A tryptophan on a loop of the target lay at the centre of this site, surrounded by side chains from both halves of an antibody Fv. The target was Rpo8, a subunit of the DNA-directed RNA polymerase of Acidilobus.

Target sequence: MVSLSLEVKDVQPSKLEGVKIARAEGQSETVTFDVIESIYTVNSGDKIEIVIDESKPNDLDSFEFCGHGYLAADESKGFTLLSLWGILFKFAPPLGLKADTKYYLCMRRVKG

Starting Fv: VH: QVQLQESGPGLVKPSQTLSLTCSFSGFFSKHIFPGLGWIRQPSGKGLEWLAYIDDFDDIEYNPSLKSRLTISKDTSKNQVSLKITSVTAADTAVYFCARWDVFGRSYWGQGTLVTVSS VL: DIQMTQSTSSLSASVGDRVTITCRASQRIGKYLAWYQQKPGKAVKLLIYYSSNLHSGVPSRFSGSGSGTDYTLTISSLQQEDFATYFCQQHLDFPLTFGQGTKLEIK

Folding the sequences together gives this model.
Amino acid sequence: MVSLSLEVKDVQPSKLEGVKIARAEGQSETVTFDVIESIYTVNSGDKIEIVIDESKPNDLDSFEFCGHGYLAADESKGFTLLSLWGILFKFAPPLGLKADTKYYLCMRRVKG
Amino acid sequence: QVQLQESGPGLVKPSQTLSLTCSFSGFFSKHIFPGLGWIRQPSGKGLEWLAYIDDFDDIEYNPSLKSRLTISKDTSKNQVSLKITSVTAADTAVYFCARWDVFGRSYWGQGTLVTVSS
Amino acid sequence: DIQMTQSTSSLSASVGDRVTITCRASQRIGKYLAWYQQKPGKAVKLLIYYSSNLHSGVPSRFSGSGSGTDYTLTISSLQQEDFATYFCQQHLDFPLTFGQGTKLEIK
């Protein structure tokens, strides 16, 4: 299980209608991820928690978003890229995940 | 607006390979509806998911049928294809293609009937 | 694999009735449940996604609720055009799975 506490630093439009790209930072981590605006939003200054585990979380309903997916790229490239039905989460530095394993990635906003 | 249209052979003989094509047009976004998949429905019966491919080449198959299924895409033609080998009468169904997002929004084609008969 | 069960295969009701259709998942699926309507010989129509979100163009008499493992589709005042078969589907995990359907018939 990987658990990251992060703050959203930037939310930028993308070339695709209805999709924005968010960047969040923790103590030593950066994550860039897709935001599907018709479903949820994030804003600069929001505190978020991201949990990544092979097992489905017991508290699934406490998360605003969960997806089950795969590493879309080899971590030797210097980052972890998870694809959740095509929704991308890119982490730097790499998280140390196994390439042939499915992971649940869950995200929620938290009171900071 | 996304439009999906299935194309298939209509009639296939037992033991042959069934080939289906899904063509899509209109506004297309990899980040809004990244997945493409196939679902079938035998007459008077429920829906059975068969296969999924996303715009990042992640592929999933129904495990009960995996040995007989091949999904592929041709991005230059905006097409996704499904092959089912060694068909029997049990493969007679209406075949739908659909696009989904992770939140369960979807667009479905109208379906194409395939009958497996000698 | 996550099995979806609709315990009622057929339900009879009259125009104006409040109708509830239920669906149970074999594992927790949170909000990752959709409801579909299908009339005989017709395409599948999305009604509800993400457990409770009404799809564009769907009348407000339809509503979905539930999280965890137990879900309901409610039609608050049944109309003539609502007689159809209703399927639930989970979209949390592969393989994607559907309930077997509940046929809503005229009483």

All structures and outcomes described here were computed, and none was measured in an assay. Residues are numbered sequentially along each chain, not by an antibody scheme.

In the starting model, that tryptophan, Trp85, met heavy-chain Pro34, Tyr52, Trp100 and Val102 and light-chain Phe94 and Leu96. The heavy chain also covered hydrophobic target residues such as Val19, Ile36 and Leu88, while the light chain reached target Lys56, Asp61, Cys66 and Tyr104. Each mutant was made from the best design so far, called the parent, and compared with it.

Heavy-chain F56N with light-chain Q27Y and G30V was predicted to leave the antibody far less able to bind. In the parent, heavy-chain Phe56 rested on target Leu88, light-chain Gln27 hydrogen-bonded to target Lys56, and light-chain Gly30 grazed target Leu60 and Asp61. The mutant could not be placed reliably, so its contacts were unknown. Lost hydrophobic contact, a lost hydrogen bond or crowding at the glycine could each have contributed.

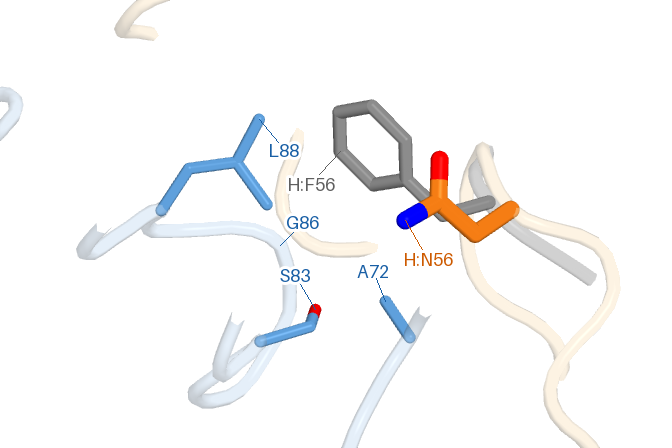
Heavy-chain F56N laid onto the parent's pose, with the old side chain gray, the new one orange, and target Ala72, Ser83, Gly86 and Leu88 blue. These views use one predicted model apiece and draw its polar contacts as dashes; the text goes by what most predictions agree on, which may be fewer bonds.

The mutant combining heavy-chain E60L with light-chain Q27Y and F94V looked like a long step backward in the model. It too gave no trustworthy pose. Leucine could not replace the salt bridge from heavy-chain Glu60 to target Lys102, and valine offered target Trp85 less surface than light-chain Phe94 had. Q27Y had now appeared in both setbacks, though never alone, and the starting design remained the parent.

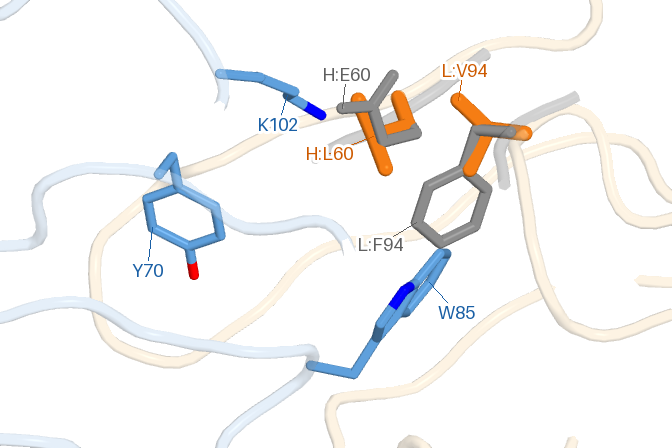
Heavy-chain E60L and light-chain F94V, with target Tyr70, Trp85 and Lys102.

Once heavy-chain I32V was made, the predicted interaction stayed about as it was. Isoleucine in CDR-H1 had leaned on target Val19, whereas valine reached Leu16 and Ile36 as well, and heavy-chain Pro34 lost touch with target Gly86. A longer list of neighbours did not make a better design. Like every mutation that merely tied, this one was left behind.

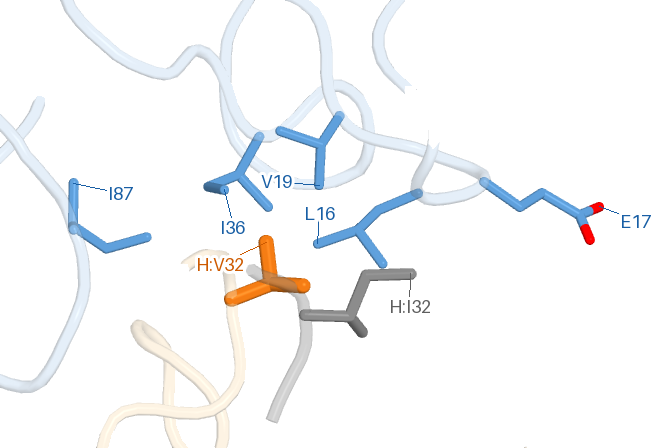
Heavy-chain I32V among target Leu16, Val19 and Ile36.

Light-chain Y32F was expected to show binding on par with the parent. The CDR-L1 tyrosine had lain against target Cys66 and hydrogen-bonded to its backbone. Phenylalanine kept only the packing, which suggested that the hydroxyl's bond was worth little on balance, perhaps because it only replaced bonds to water.

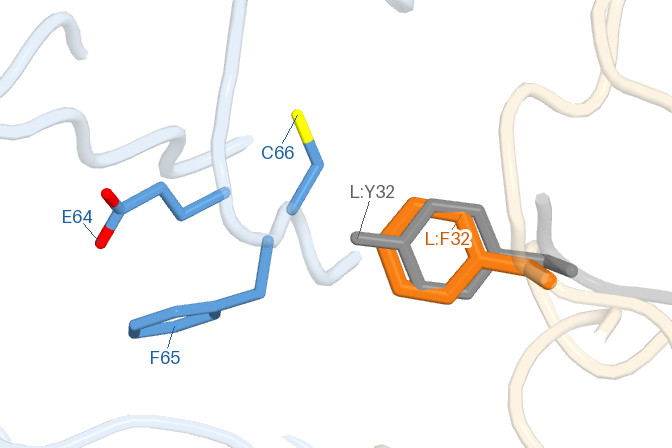
Light-chain Y32F beside target Glu64, Phe65 and Cys66.

Heavy-chain P34W seemed inconsequential for computed binding. Proline had fitted against target Trp85 and Gly86, while the much larger tryptophan only brushed Trp85. Elsewhere, light-chain Asp93 gained a salt bridge to target Lys102 and light-chain Leu92 left target Lys56, so gains and losses may have cancelled.

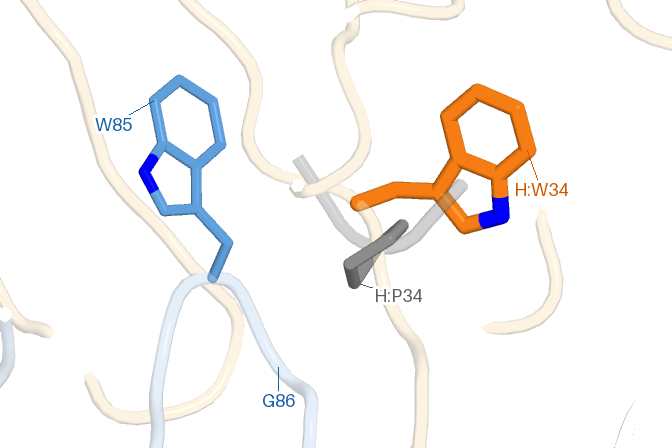
Heavy-chain P34W next to target Trp85 and Gly86.

Introducing heavy-chain H31I and F56Q with light-chain L92V gave much looser predicted binding. Heavy-chain His31 had contacted target Leu16 and hydrogen-bonded to Asp34, heavy-chain Phe56 had covered target Leu88, and light-chain Leu92 had reached target Lys56. The replacements removed a hydrogen-bonding group, exchanged a ring for an amide and shortened a hydrophobic side chain. Without a dependable pose, their effects could not be traced.

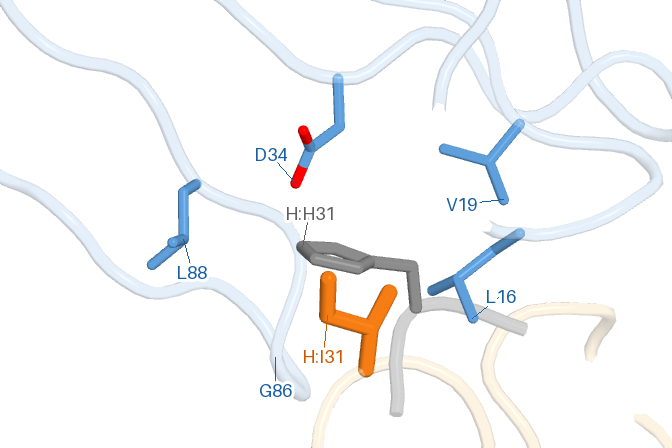
Heavy-chain H31I with target Leu16, Val19 and Asp34.

Heavy-chain S29K, F33R and S106A together were predicted to leave the antibody better able to bind, and this mutant became the parent. Ser29 had skimmed target Leu16, whereas the new lysine skimmed target Glu17, whose opposite charge may have helped. Neither of the other positions held a steady contact before or after. Light-chain His91 gained a backbone hydrogen bond to target Trp85, while heavy-chain Pro34 left target Trp85 and Gly86 and heavy-chain Val102 left target Phe65. These contacts did not clearly explain the gain.

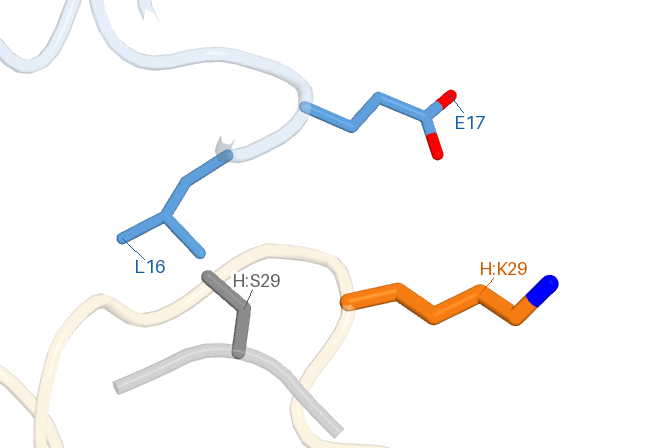
Heavy-chain S29K near target Leu16 and Glu17.

The mutant with heavy-chain R33P, Y52R and F56W looked like a step backward in the calculations. Position 33 still made no steady contact, and arginine at 52 lay on target Trp85 as tyrosine had. Heavy-chain Phe56 had by now been touching target Ala72, Ser83 and Leu88, but tryptophan kept only Leu88. Light-chain His91 also lost its bond to target Trp85, although CDR-H3 regained target Phe65. The bigger ring may have fitted poorly, but it was not tested alone.

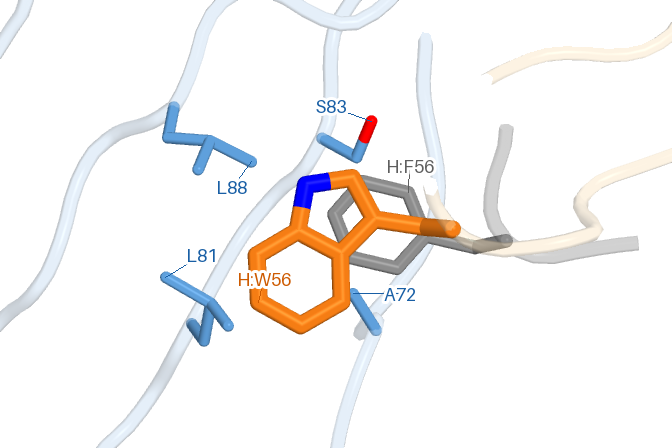
Heavy-chain F56W with target Ala72, Leu81, Ser83 and Leu88.

With heavy-chain D101N in place, the modelled interaction was about as strong as the parent's. Aspartate and asparagine both made only glancing contact with target Trp85, so the charge here appeared to matter little. Heavy-chain Val102 and Phe103 picked up target Phe65, while light-chain His91 lost its bond to target Trp85 and light-chain Leu92 left target Tyr104.

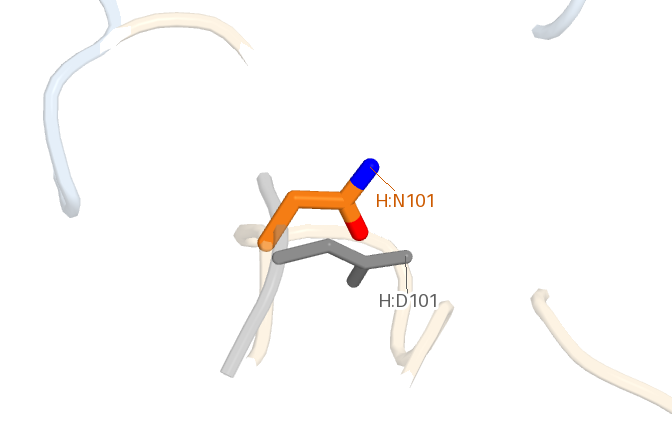
Heavy-chain D101N, with no target residue near enough to draw.

Light-chain D93T was expected to bind about as well as the parent. Threonine preserved both the hydrogen bond and the packing that aspartate made with target His68, but gave up a salt bridge to target Lys102. That bridge apparently added little, as is common when charged groups must shed water to pair.

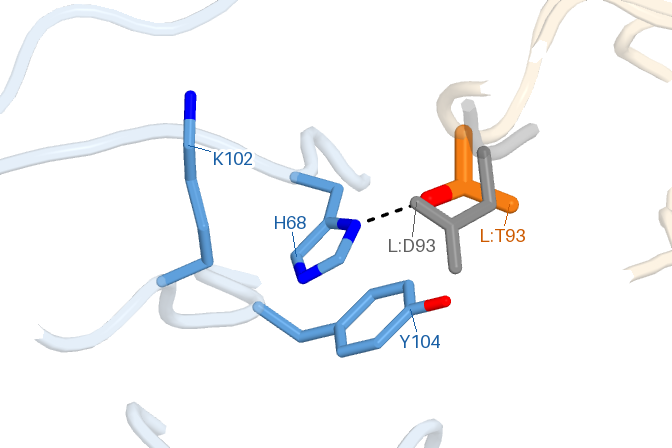
Light-chain D93T with target His68, Lys102 and Tyr104.

Heavy-chain R33V and V102W with light-chain Q27I seemed unfavorable to predicted binding. Heavy-chain Val102 had touched target Ile36 and Ile87, and tryptophan extended this to Leu16 and Val19, while heavy-chain position 33 remained without a steady partner. Isoleucine, however, could not keep the hydrogen bond from light-chain Gln27 to target Lys56. Light-chain Arg28, Ser67 and Leu92 also lost contacts with target Lys56, Asp61 and Tyr104, respectively. The light-chain losses may have outweighed the added hydrophobic surface.

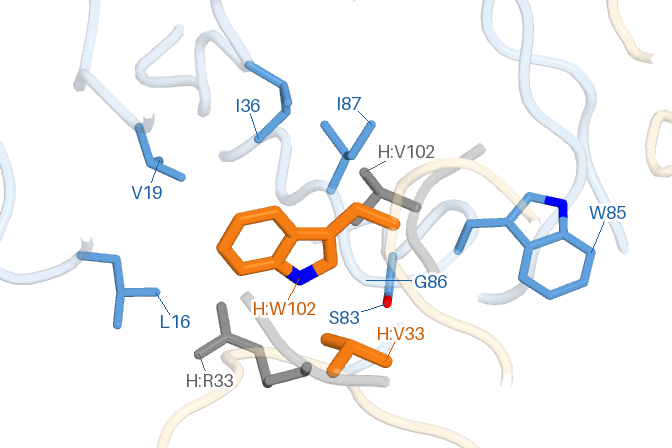
Heavy-chain V102W and R33V, with target Leu16, Val19, Ile36, Trp85 and Ile87.

Introducing light-chain L92F gave much tighter predicted binding, and the mutation was carried forward. Leucine in CDR-L3 had touched target Lys56 and Tyr104. Phenylalanine kept both and reached Leu60 and Cys66, so its broad, nonpolar ring probably filled a hollow that leucine had only partly occupied. The heavy chain shifted too, with its Asp101 gaining a backbone hydrogen bond to target Trp85. Some contacts disappeared, including the bond from light-chain Ser67 to target Asp61.

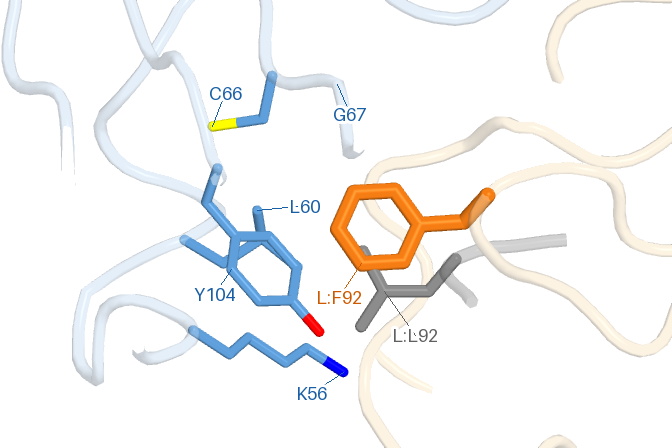
Light-chain L92F among target Lys56, Leu60, Cys66, Gly67 and Tyr104.

Light-chain Y32H was predicted to leave the antibody better able to bind, and it joined the parent. Histidine kept the hydrogen bond to the backbone of target Cys66 but no longer packed against that residue. Light-chain Phe92 gained target Gly67, and heavy-chain Arg33 gained target Leu88. Since Y32F had earlier dropped the bond at no apparent cost, a plausible reading was that the smaller ring helped by giving the new light-chain Phe92 room to settle.

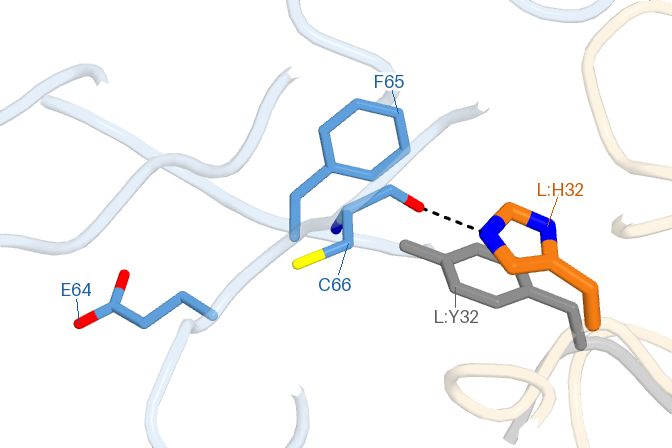
Light-chain Y32H beside target Glu64, Phe65 and Cys66.

The mutant with light-chain R28N, F92P and L96V looked like a large setback in the model. Asparagine kept arginine's backbone hydrogen bond to target Lys56 but lost its packing and salt bridge with Asp61. Proline abandoned the hollow that phenylalanine had filled and merely grazed target His68. Valine still met target Trp85, although heavy-chain Pro34 and Asp101 lost their contacts there. Emptying the hollow was a likely cause, but the mutations could not be separated.

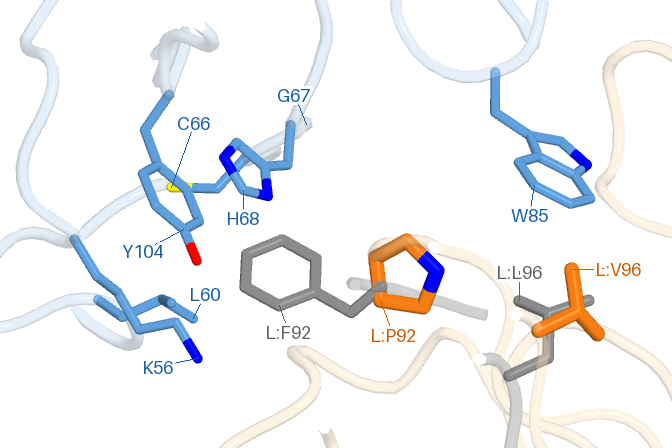
Light-chain F92P and L96V, with target Lys56, Leu60, Cys66, His68, Trp85 and Tyr104.

Once heavy-chain W100T was made, the computed interaction was undermined. The CDR-H3 tryptophan had pressed against target Trp85, and threonine made no lasting contact at all. Heavy-chain Pro34 and Asp101 also lost their hold on that residue, suggesting that the large ring helped organize its surroundings. New contacts from heavy-chain Ile32 to target Leu16, Asp34 and Ile36 did not compensate.

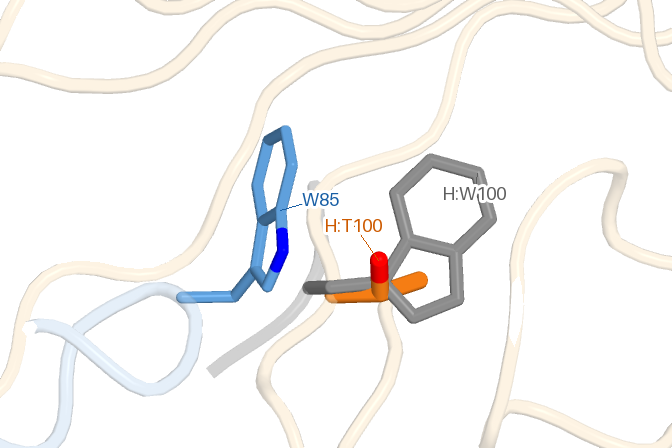
Heavy-chain W100T next to target Trp85.

Light-chain F92Y was expected to bind far more weakly than the parent. Tyrosine still touched target Lys56, Leu60, Cys66 and Tyr104, missing only Gly67. Elsewhere, light-chain Arg28 lost its backbone bond to target Lys56, and heavy-chain Pro34 and Phe56 left target Trp85 and Leu81, respectively. The added hydroxyl found no hydrogen-bond partner on the target and may have been costly to bury in a snug space. The contacts alone hardly accounted for so large a drop.

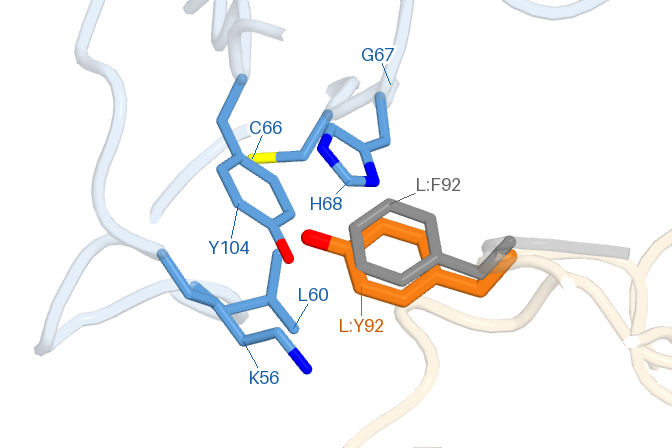
Light-chain F92Y among target Lys56, Leu60, Cys66, Gly67 and Tyr104.

Heavy-chain F103Q seemed to make little difference to modelled binding. Phenylalanine had spread over target Gly18, Val19 and Ile36, while glutamine retained only Ile36. This ring apparently contributed less than its contacts suggested.

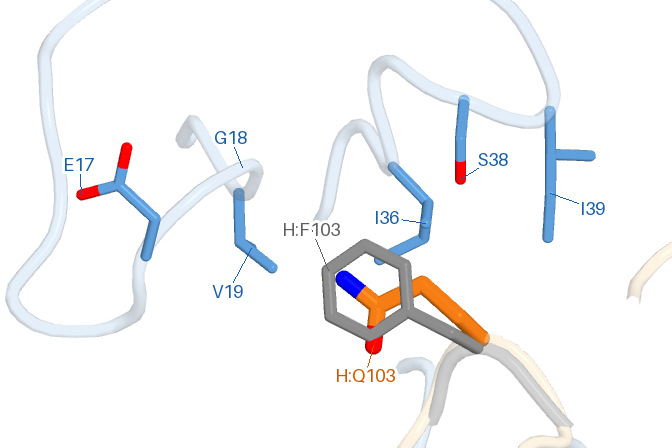
Heavy-chain F103Q with target Gly18, Val19, Ile36 and Ile39.

Introducing heavy-chain H31E and D58H with light-chain G30S left predicted binding steady. Heavy-chain position 31 traded a faint contact with target Lys15 for one with Leu16, and histidine at heavy-chain 58 lay on target Tyr70 as aspartate had. The light-chain serine skimmed target Asp61 and Cys66, where glycine had skimmed Leu60 and Asp61. Such small changes were consistent with a tie, and the parent was kept.

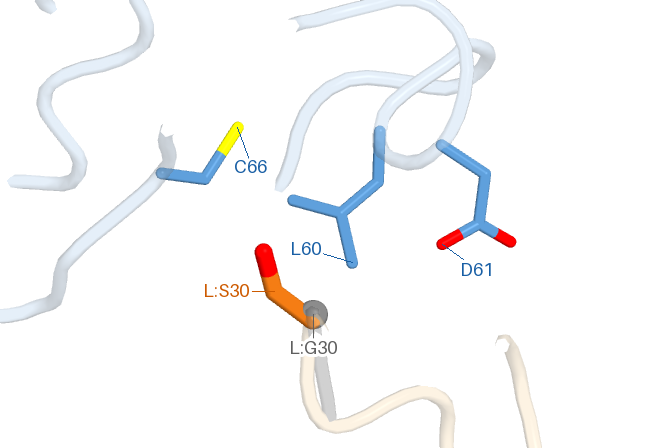
Light-chain G30S near target Leu60, Asp61 and Cys66.

The best design overall carried heavy-chain S29K, F33R and S106A with light-chain Y32H and L92F. It was predicted to bind far better than the starting Fv, and its interface was modelled with confidence.

Final Fv: VH: QVQLQESGPGLVKPSQTLSLTCSFSGFFKKHIRPGLGWIRQPSGKGLEWLAYIDDFDDIEYNPSLKSRLTISKDTSKNQVSLKITSVTAADTAVYFCARWDVFGRAYWGQGTLVTVSS VL: DIQMTQSTSSLSASVGDRVTITCRASQRIGKHLAWYQQKPGKAVKLLIYYSSNLHSGVPSRFSGSGSGTDYTLTISSLQQEDFATYFCQQHFDFPLTFGQGTKLEIK

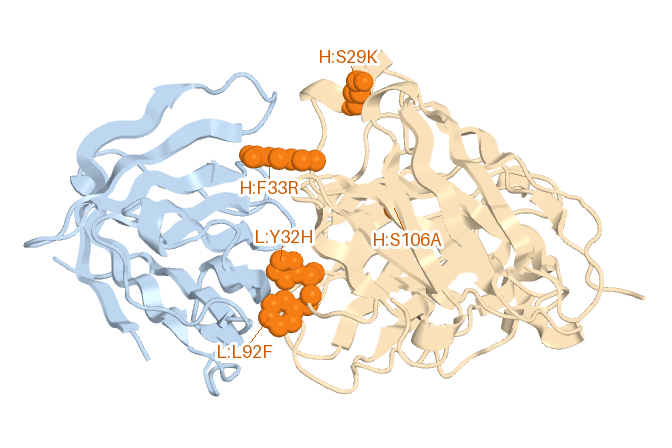
The whole final complex, with the target pale blue, the antibody pale orange and the side chains that differ from the start as orange spheres.

Above all, the predictions favored phenylalanine at light-chain 92, set against target Lys56, Leu60, Cys66, Gly67 and Tyr104, with histidine at light-chain 32 bonding to the backbone of target Cys66. They also favored tryptophan at heavy-chain 100 against target Trp85, within an enclosure that included heavy-chain Tyr52 and light-chain Phe94 and Leu96. Heavy-chain Lys29, Arg33 and Ala106 were supported only as a group, although Arg33 ended in a salt bridge with target Asp34. Keeping the hydrophobic heavy-chain Phe56, the charged heavy-chain Glu60 and the polar light-chain Gln27 and Arg28 looked prudent, on the weaker evidence of combined mutants.

The models tolerated the single mutations tried at heavy-chain 32, 34, 101 and 103 and light-chain 93. What they disfavored was a hydroxyl on the ring at light-chain 92, a smaller side chain in that hollow, and a small polar residue in place of heavy-chain Trp100.